Mutating a minibinder against a Pseudomonas phage tail assembly chaperone

Target, the Pseudomonas phage tail assembly chaperone (possibly just one domain): MYFYSATNRGFYERATHGADMPPDVCEVSADEYGRLMEAPSQGRVIVPDHKGRPMVADAPGLVFEQQCAVERAWRDDMLLKACAVRDRHRDEQELSRPTTLTQERFGELMLYIQKLRDWPQSPGFPIEGQRPVAPAWLAEQP

Starting minibinder: SIAEKLYKLFQYSYLIPNGNYTEEMLEEFEELLEEIRRRGKLSDKIYNNFRSEYEFARRKIEKSR

Here is the predicted structure of the unmutated complex.
């Protein structure tokens, strides 16, 4: 058996460890608690309703600075992968071996790399839907 | 990926001060916080704030035992 306090926005179990629970607690069954606690893993929050009972609501999105940080981290990760493919192509050329990429695909790769480098300065930054789009074949590279 | 971990860290940083966490989530928050700090993806100011939020939430759990 669990309890919820709207004032503290927290859950309590039987008062075995606390002298007092907040005076506004309401009972929450173990099954209901289990369902409610799925919400944070889904990006939603638990808030009190008008009666002080816990309910699930949509979480606010990231603030601007946080979204920028996520987008820079994404860009860095994609650059690391794209640059590895570029380096392999250049190594193959240096060794005078048949290259894995065609000349056309290498050109597409280099353009994508440049768009990634420029992502933080682009008009679409930090909007996820405005991210540079990788060449479709890039996902097939080892 | 580091971007997904950072997104999750930021989501937890909203949930934890609002009381929306289990002990397992709090443990994961600390792990994400330290990993992302080691990769140089958090400013000192943000790290210290999140660390403080973690420590407060940890004490609250320990008081309820």
């Amino acid at each position: 058996m669990y309890f919820y306090s709207a004032t503290n926005r927290g859950f309590y179990e039987r008062a075995t460890h606390g002298a007092d629970m907040p005076p506004d607690v309401c009972e929450v069954s173990a099954d209901e608690y289990g369902r409610l606690m799925e919400a944070p893993s889904q990006g939603r929050v638990i808030v009190p309703d008008h009666k002080g009972r816990p309910m699930v609501a949509d979480a606010p999105g990231l603030v601007f600075e946080q979204q920028c940080a996520v987008e820079r981290a994404w860009r860095d990760d994609m650059l690391l992968k794209a640059c590895a493919v570029r380096d392999r192509h250049r190594d193959e050329q240096e060794l005078s071996r048949p290259t894995t990429l065609t000349q056309e695909r290498f050109g597409e790769l280099m353009l994508y790399i440049q768009k990634l480098r420029d992502w933080p300065q682009s008009p679409g930054f930090p909007i996820e839907g405005q991210r540079p789009v990788a060449p479709a074949w890039l996902a097939e590279q080892p | 990926s580091i971007a997904e971990k950072l997104y999750k860290l930021f989501q937890y940083s909203y949930l934890i001060p609002n009381g929306n966490y289990t002990e397992e989530m709090l443990e994961e928050f600390e792990e994400l916080l330290e990993e992302i700090r080691r990769r140089g993806k958090l400013s000192d100011k943000i790290y210290n704030n999140f660390r403080s939020e973690y420590e407060f939430a940890r004490r609250k759990i320990e008081k309820s035992r």

All structures and outcomes here came from computed predictions, not from measurements.

With Ile2→Met in the binder's first helix, engagement with the target was predicted to be preserved. Ile2 had packed against the target's Ala73, and methionine did the same. The backbone at binder positions 2 and 3 picked up hydrogen bonds to target Asp77, while binder Leu15 lost touch with target Pro40. Either hydrophobic side chain apparently covered the small alanine well enough, and the starting sequence remained the working design.

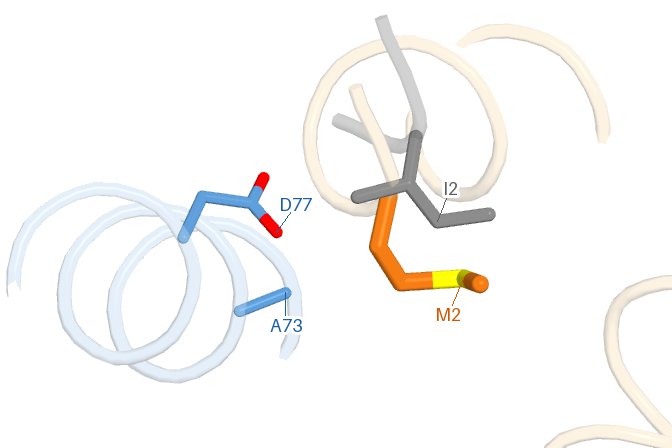
Ile2→Met beside target Ala73 and Asp77, with the old side chain in gray, the new one in orange and target residues in blue. Each close-up shows one of several predicted models, with close polar atoms joined by dashes; the text follows the consensus of the predictions, so the two can differ.

The Ser13→Tyr change seemed to hurt predicted binding badly. Ser13, also in the first helix, had only grazed the target's Gln66, and the tyrosine variant could not be placed on the target with confidence. My guess is that there was no room for a large ring. The mutation was dropped.

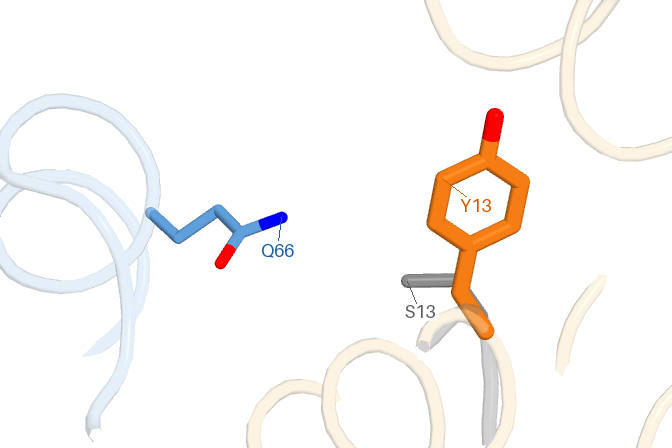
Ser13→Tyr near target Gln66, with the variant overlaid on the earlier design's pose.

For the binder carrying Lys63→Leu, the predicted association was on par with the working design. Neither residue made a lasting target contact from this spot in the third helix. Elsewhere, binder Leu15 and Thr22 came away from target Pro40 and Met37 at no evident cost. Lys63 stayed.

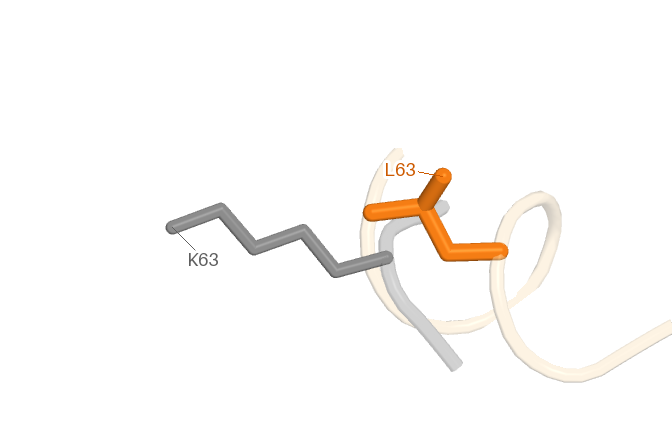
Lys63→Leu, with no target residue near enough to draw.

Once Tyr14→Val was in the sequence, expected affinity was much lower. Tyr14 had reached from the first helix to the target's Val45 and Pro60, whereas the variant had no reliable pose. Valine is hydrophobic too, but it is short and a poorer helix former, so it probably could not replace the broad ring lying against those residues. Tyr14 was retained.

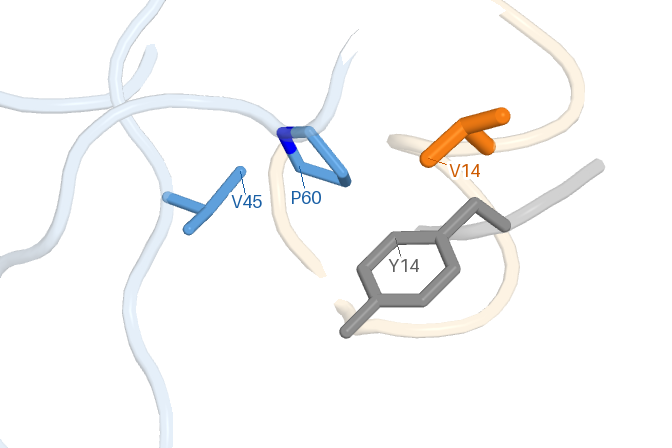
Tyr14→Val with target Val45 and Pro60.

What Leu15→Phe, Tyr21→Asn and Lys41→Asn did together, basically, was reduce predicted binding. Leu15, in the first helix, had packed on target Pro40 and Val45. Of the two loop residues, Tyr21 had brushed target Met37 and Lys41 had formed a salt bridge with target Asp76. No trustworthy pose emerged for the variant. Crowding by phenylalanine or loss of the charge pair could have been responsible, but neither was tested alone. All three mutations were discarded.

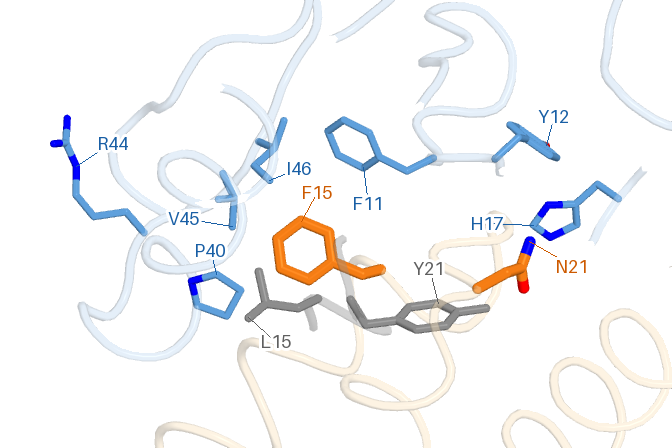
Leu15→Phe and Tyr21→Asn, with target residues including Phe11, Pro40, Val45 and Ile46.

The interaction made by the Lys41→Tyr variant gained strength over the working design in the prediction. In place of the salt bridge, tyrosine hydrogen-bonded to target Asp76 and packed against both it and Ala73. Binder Ser1 and the backbone of Ala3 also gained hydrogen bonds to target Asp77, though Leu15 left target Pro40. Tyrosine likely suited this patch because it could cover the helix surface while still giving the aspartate a polar partner. This became the working design.

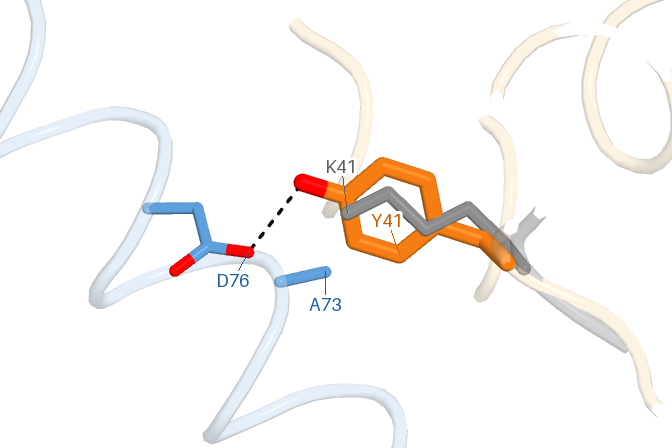
Lys41→Tyr next to target Ala73 and Asp76.

When the binder took on Ser1→Asn, Tyr7→Asn and Asn18→Tyr, its modelled engagement was severely impaired. Asn1 only skimmed target Asp77, where serine had made a hydrogen bond. In the first helix, Asn7 kept contact with target Val70 but lost the tyrosine's contact with Leu62. Loop residue 18 went from a faint touch on target Arg9 to packing against it. I would suspect the small polar residue facing a hydrophobic patch at position 7, though the effects could not be separated. None was kept.

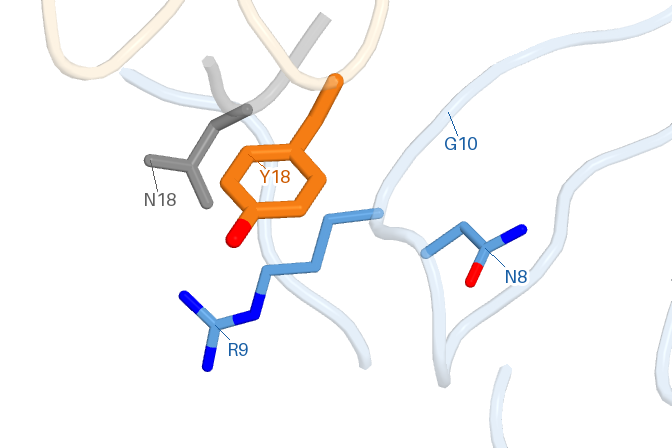
Asn18→Tyr beside target Asn8, Arg9 and Gly10.

The paired Ala3→Thr and Asn20→Gln changes seemed to help predicted binding. Ala3 had packed on target Ala73 and Trp74. Threonine kept the Trp74 packing and the backbone bond to Asp77, and added hydrogen bonds to Asp77 and the Trp74 backbone. In the loop, Asn20 had bonded to the backbone of target Ile46; the longer glutamine did so too, packed on that residue and reached the backbone of target Arg9. Both plausibly found polar partners without adding much bulk, so neither could claim sole credit. The pair entered the working design.

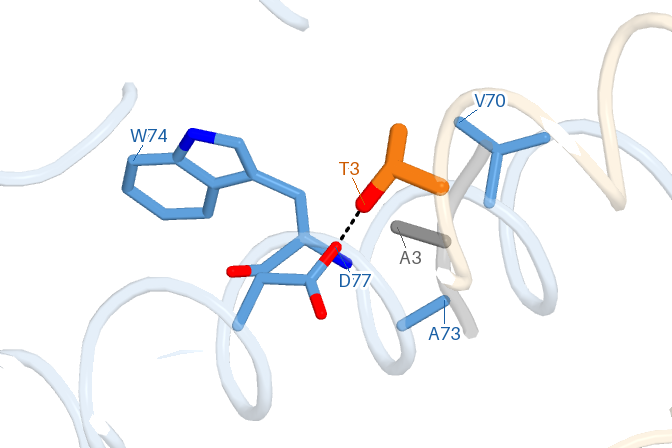
Ala3→Thr among target Val70, Ala73, Trp74 and Asp77.

With Arg37→Tyr on board, the binder's computed association was level with the working design. This second-helix position had no persistent target contact with either side chain, which probably explains the indifference. The binder's own Ile46 settled against target Glu65 without a clear benefit, and Arg37 stayed.

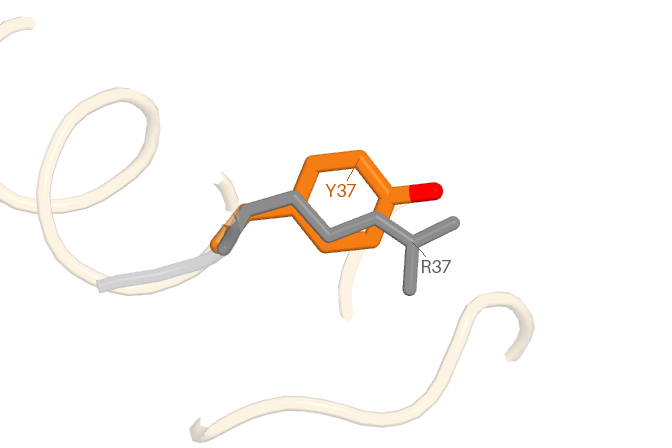
Arg37→Tyr, with no target residue within drawing range.

Once Ile2→Met was put into this newer background, expected affinity was essentially unchanged. Both residues packed on target Ala73 and bonded to Asp77 through their backbone. A backbone bond needs no particular side chain, and methionine's extra reach found nothing new, so isoleucine was kept.

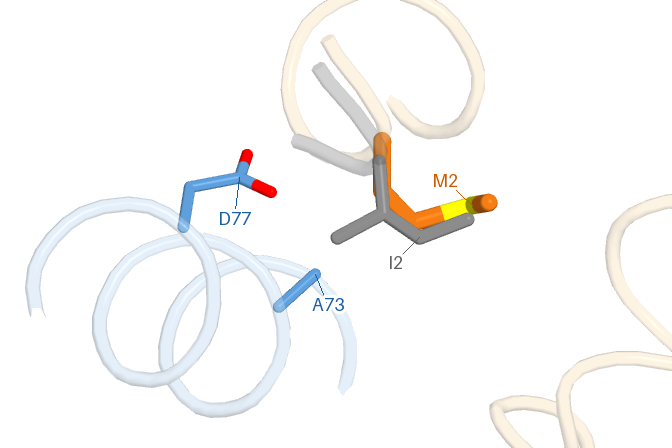
Ile2→Met in the newer background, with target Ala73 and Asp77.

What Phe50→Leu did was leave predicted binding about where it was. Phe50, in the third helix, had only just touched target Gln66, and leucine made no regular contact. Binder Ile46 again packed on target Glu65. The ring seemed to contribute little to the interface, but with nothing gained the working design stood.

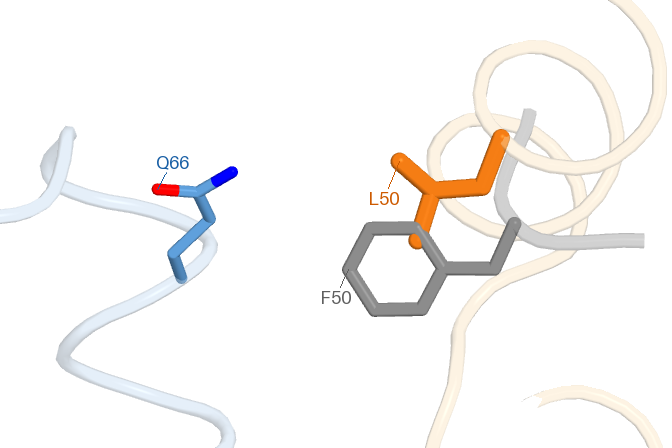
Phe50→Leu near target Gln66.

The modelled interaction of the variant with Ser1→Pro, Phe10→Arg and Ser13→Ile lost a great deal of strength, and no convincing pose was found. The serines had made only glancing contacts, with target Asp77 and Gln66 respectively. Phe10, however, had sat in the middle of the first helix against target Leu62, Gln66, Ala69 and Val70. Putting a charge into that largely nonpolar site was a likely problem, though enlarging position 13 had already gone badly with tyrosine and could have contributed. The set was rejected.

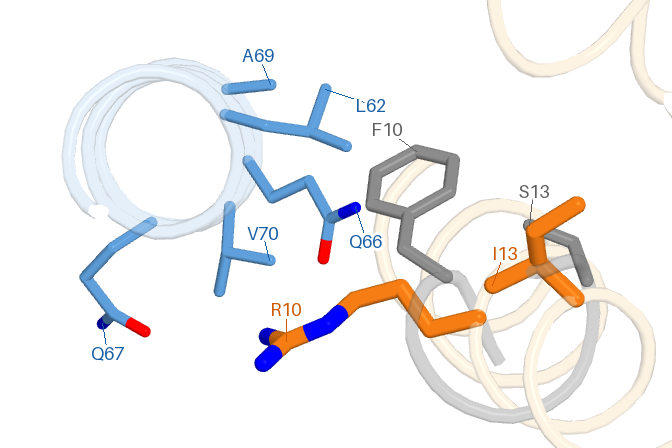
Phe10→Arg and Ser13→Ile with target Leu62, Gln66, Gln67, Ala69 and Val70.

When the binder took on Ser1→Arg, its predicted engagement held steady. Arginine packed against target Asp77, which serine had scarcely touched by this stage, but no salt bridge appeared despite the opposite charges. A chain end is often mobile and wet, which may have made the contact worth little. Ser1 remained.

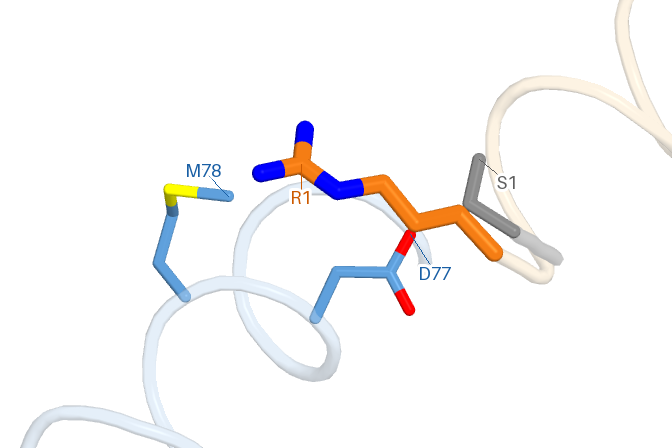
Ser1→Arg beside target Asp77 and Met78.

Together, Gln11→Thr and Tyr41→Leu seemed to hurt computed binding a great deal. In the first helix, Thr11 still packed on target Gly43 but lost glutamine's hydrogen bond to the Pro40 backbone. Leu41 kept target Ala73 but lost both the packing and the hydrogen bond with Asp76, as might be expected of a shorter side chain with no polar group. Binder Thr3 also lost its hydrogen bonds to target Trp74 and Asp77, suggesting that this end of the interface had loosened. Neither mutation was carried forward.

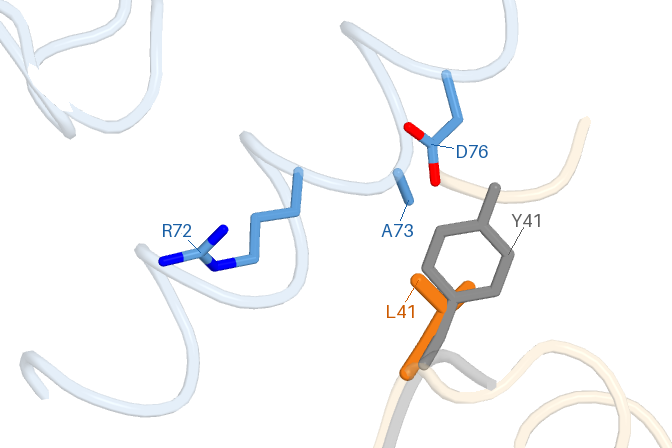
Tyr41→Leu with target Arg72, Ala73 and Asp76.

For the binder carrying Gln11→Leu, Ile36→Thr and Ile46→Met, the predicted association was favored over the working design. Leu11 packed on target Gly43 without the bond to Pro40. Position 36, in the second helix, stayed clear of the target. In the third helix, Met46 packed on target Glu65, which isoleucine had only grazed. Leucine's helix preference or methionine's reach might have helped, although similar Glu65 packing had brought no gain earlier, so the contacts did not settle the cause. The Pro40 bond was evidently expendable here, which cast more suspicion on Tyr41→Leu in the previous variant. All three joined the working design.

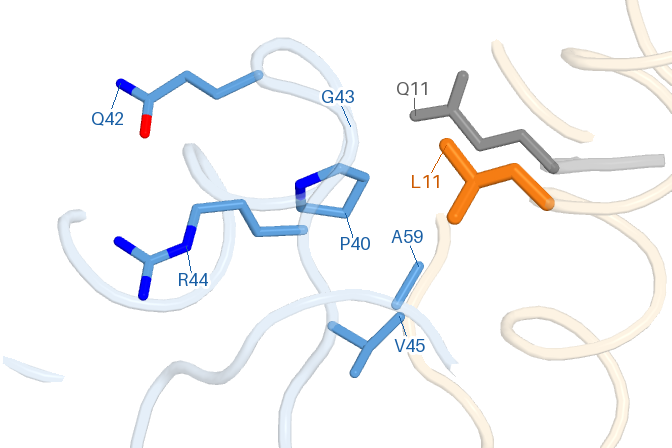
Gln11→Leu with target residues including Pro40, Gly43 and Val45.

Once Ile2→Arg, Thr3→Trp and Gln20→Val were in the sequence, expected affinity was lower. Arg2 packed on target Asp77 instead of Ala73. Trp3 lay against target Ala73, Trp74 and Asp77, but of threonine's hydrogen bonds only the backbone one to Asp77 survived. Val20 packed on target Phe11, Met37 and Ile46 while giving up the bond to the Ile46 backbone, and binder Tyr7 slipped off target Val70. The added packing apparently did not make up for the combined losses, and the mutations were dropped.

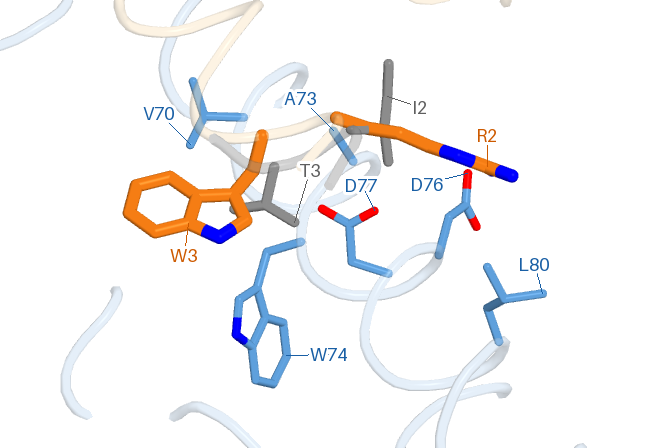
Thr3→Trp and Ile2→Arg with target residues including Ala73, Trp74 and Asp77.

The best design overall therefore carried Ala3→Thr, Gln11→Leu, Asn20→Gln, Ile36→Thr, Lys41→Tyr and Ile46→Met. It had a confidently modelled interface and was predicted to bind far better than the start.

Final minibinder: SITEKLYKLFLYSYLIPNGQYTEEMLEEFEELLEETRRRGYLSDKMYNNFRSEYEFARRKIEKSR

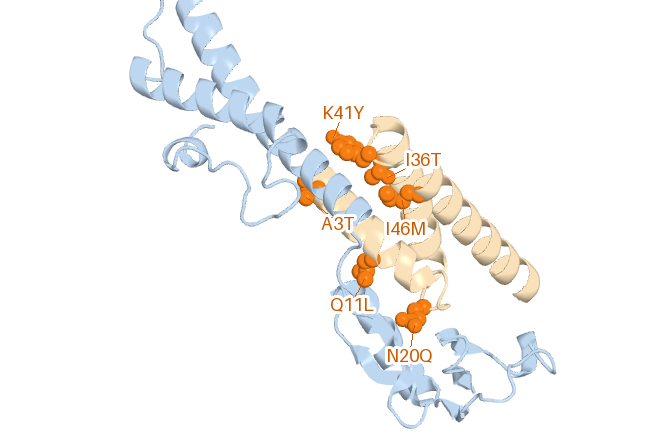
The whole final complex, with the target in pale blue, the binder in pale orange and side chains that differ from the start as orange spheres.

For this target, the predictions favored a first helix with large hydrophobic and aromatic side chains. Binder Leu6, Tyr7 and Phe10 covered the patch around target Leu62, Ala69 and Val70, while Tyr14 and Leu15 covered Pro40, Val45 and Pro60, helped by Met25 on Pro40. Tyr14, which also hydrogen-bonded to target Arg9 in the final model, had the most direct support, since it was replaced on its own.

Around that core, the predictions favored side chains that could both pack and hydrogen-bond: Tyr41 at target Asp76, Thr3 at Trp74 and Asp77, and Gln20 at the target's Ile46 backbone. Only Tyr41 was shown to help by itself. Isoleucine or methionine served at binder position 2, and Leu11 and Met46 belonged to a favorable combination. Single changes at binder positions 1, 37, 50 and 63 made little difference.

The predictions argued against bulk at binder position 13 and against shrinking Tyr14. Less certainly, because these came in combinations, they disfavored polar or charged residues at positions 7 and 10, and purely hydrophobic replacements for the hydrogen-bonding residues at 3, 20 and 41.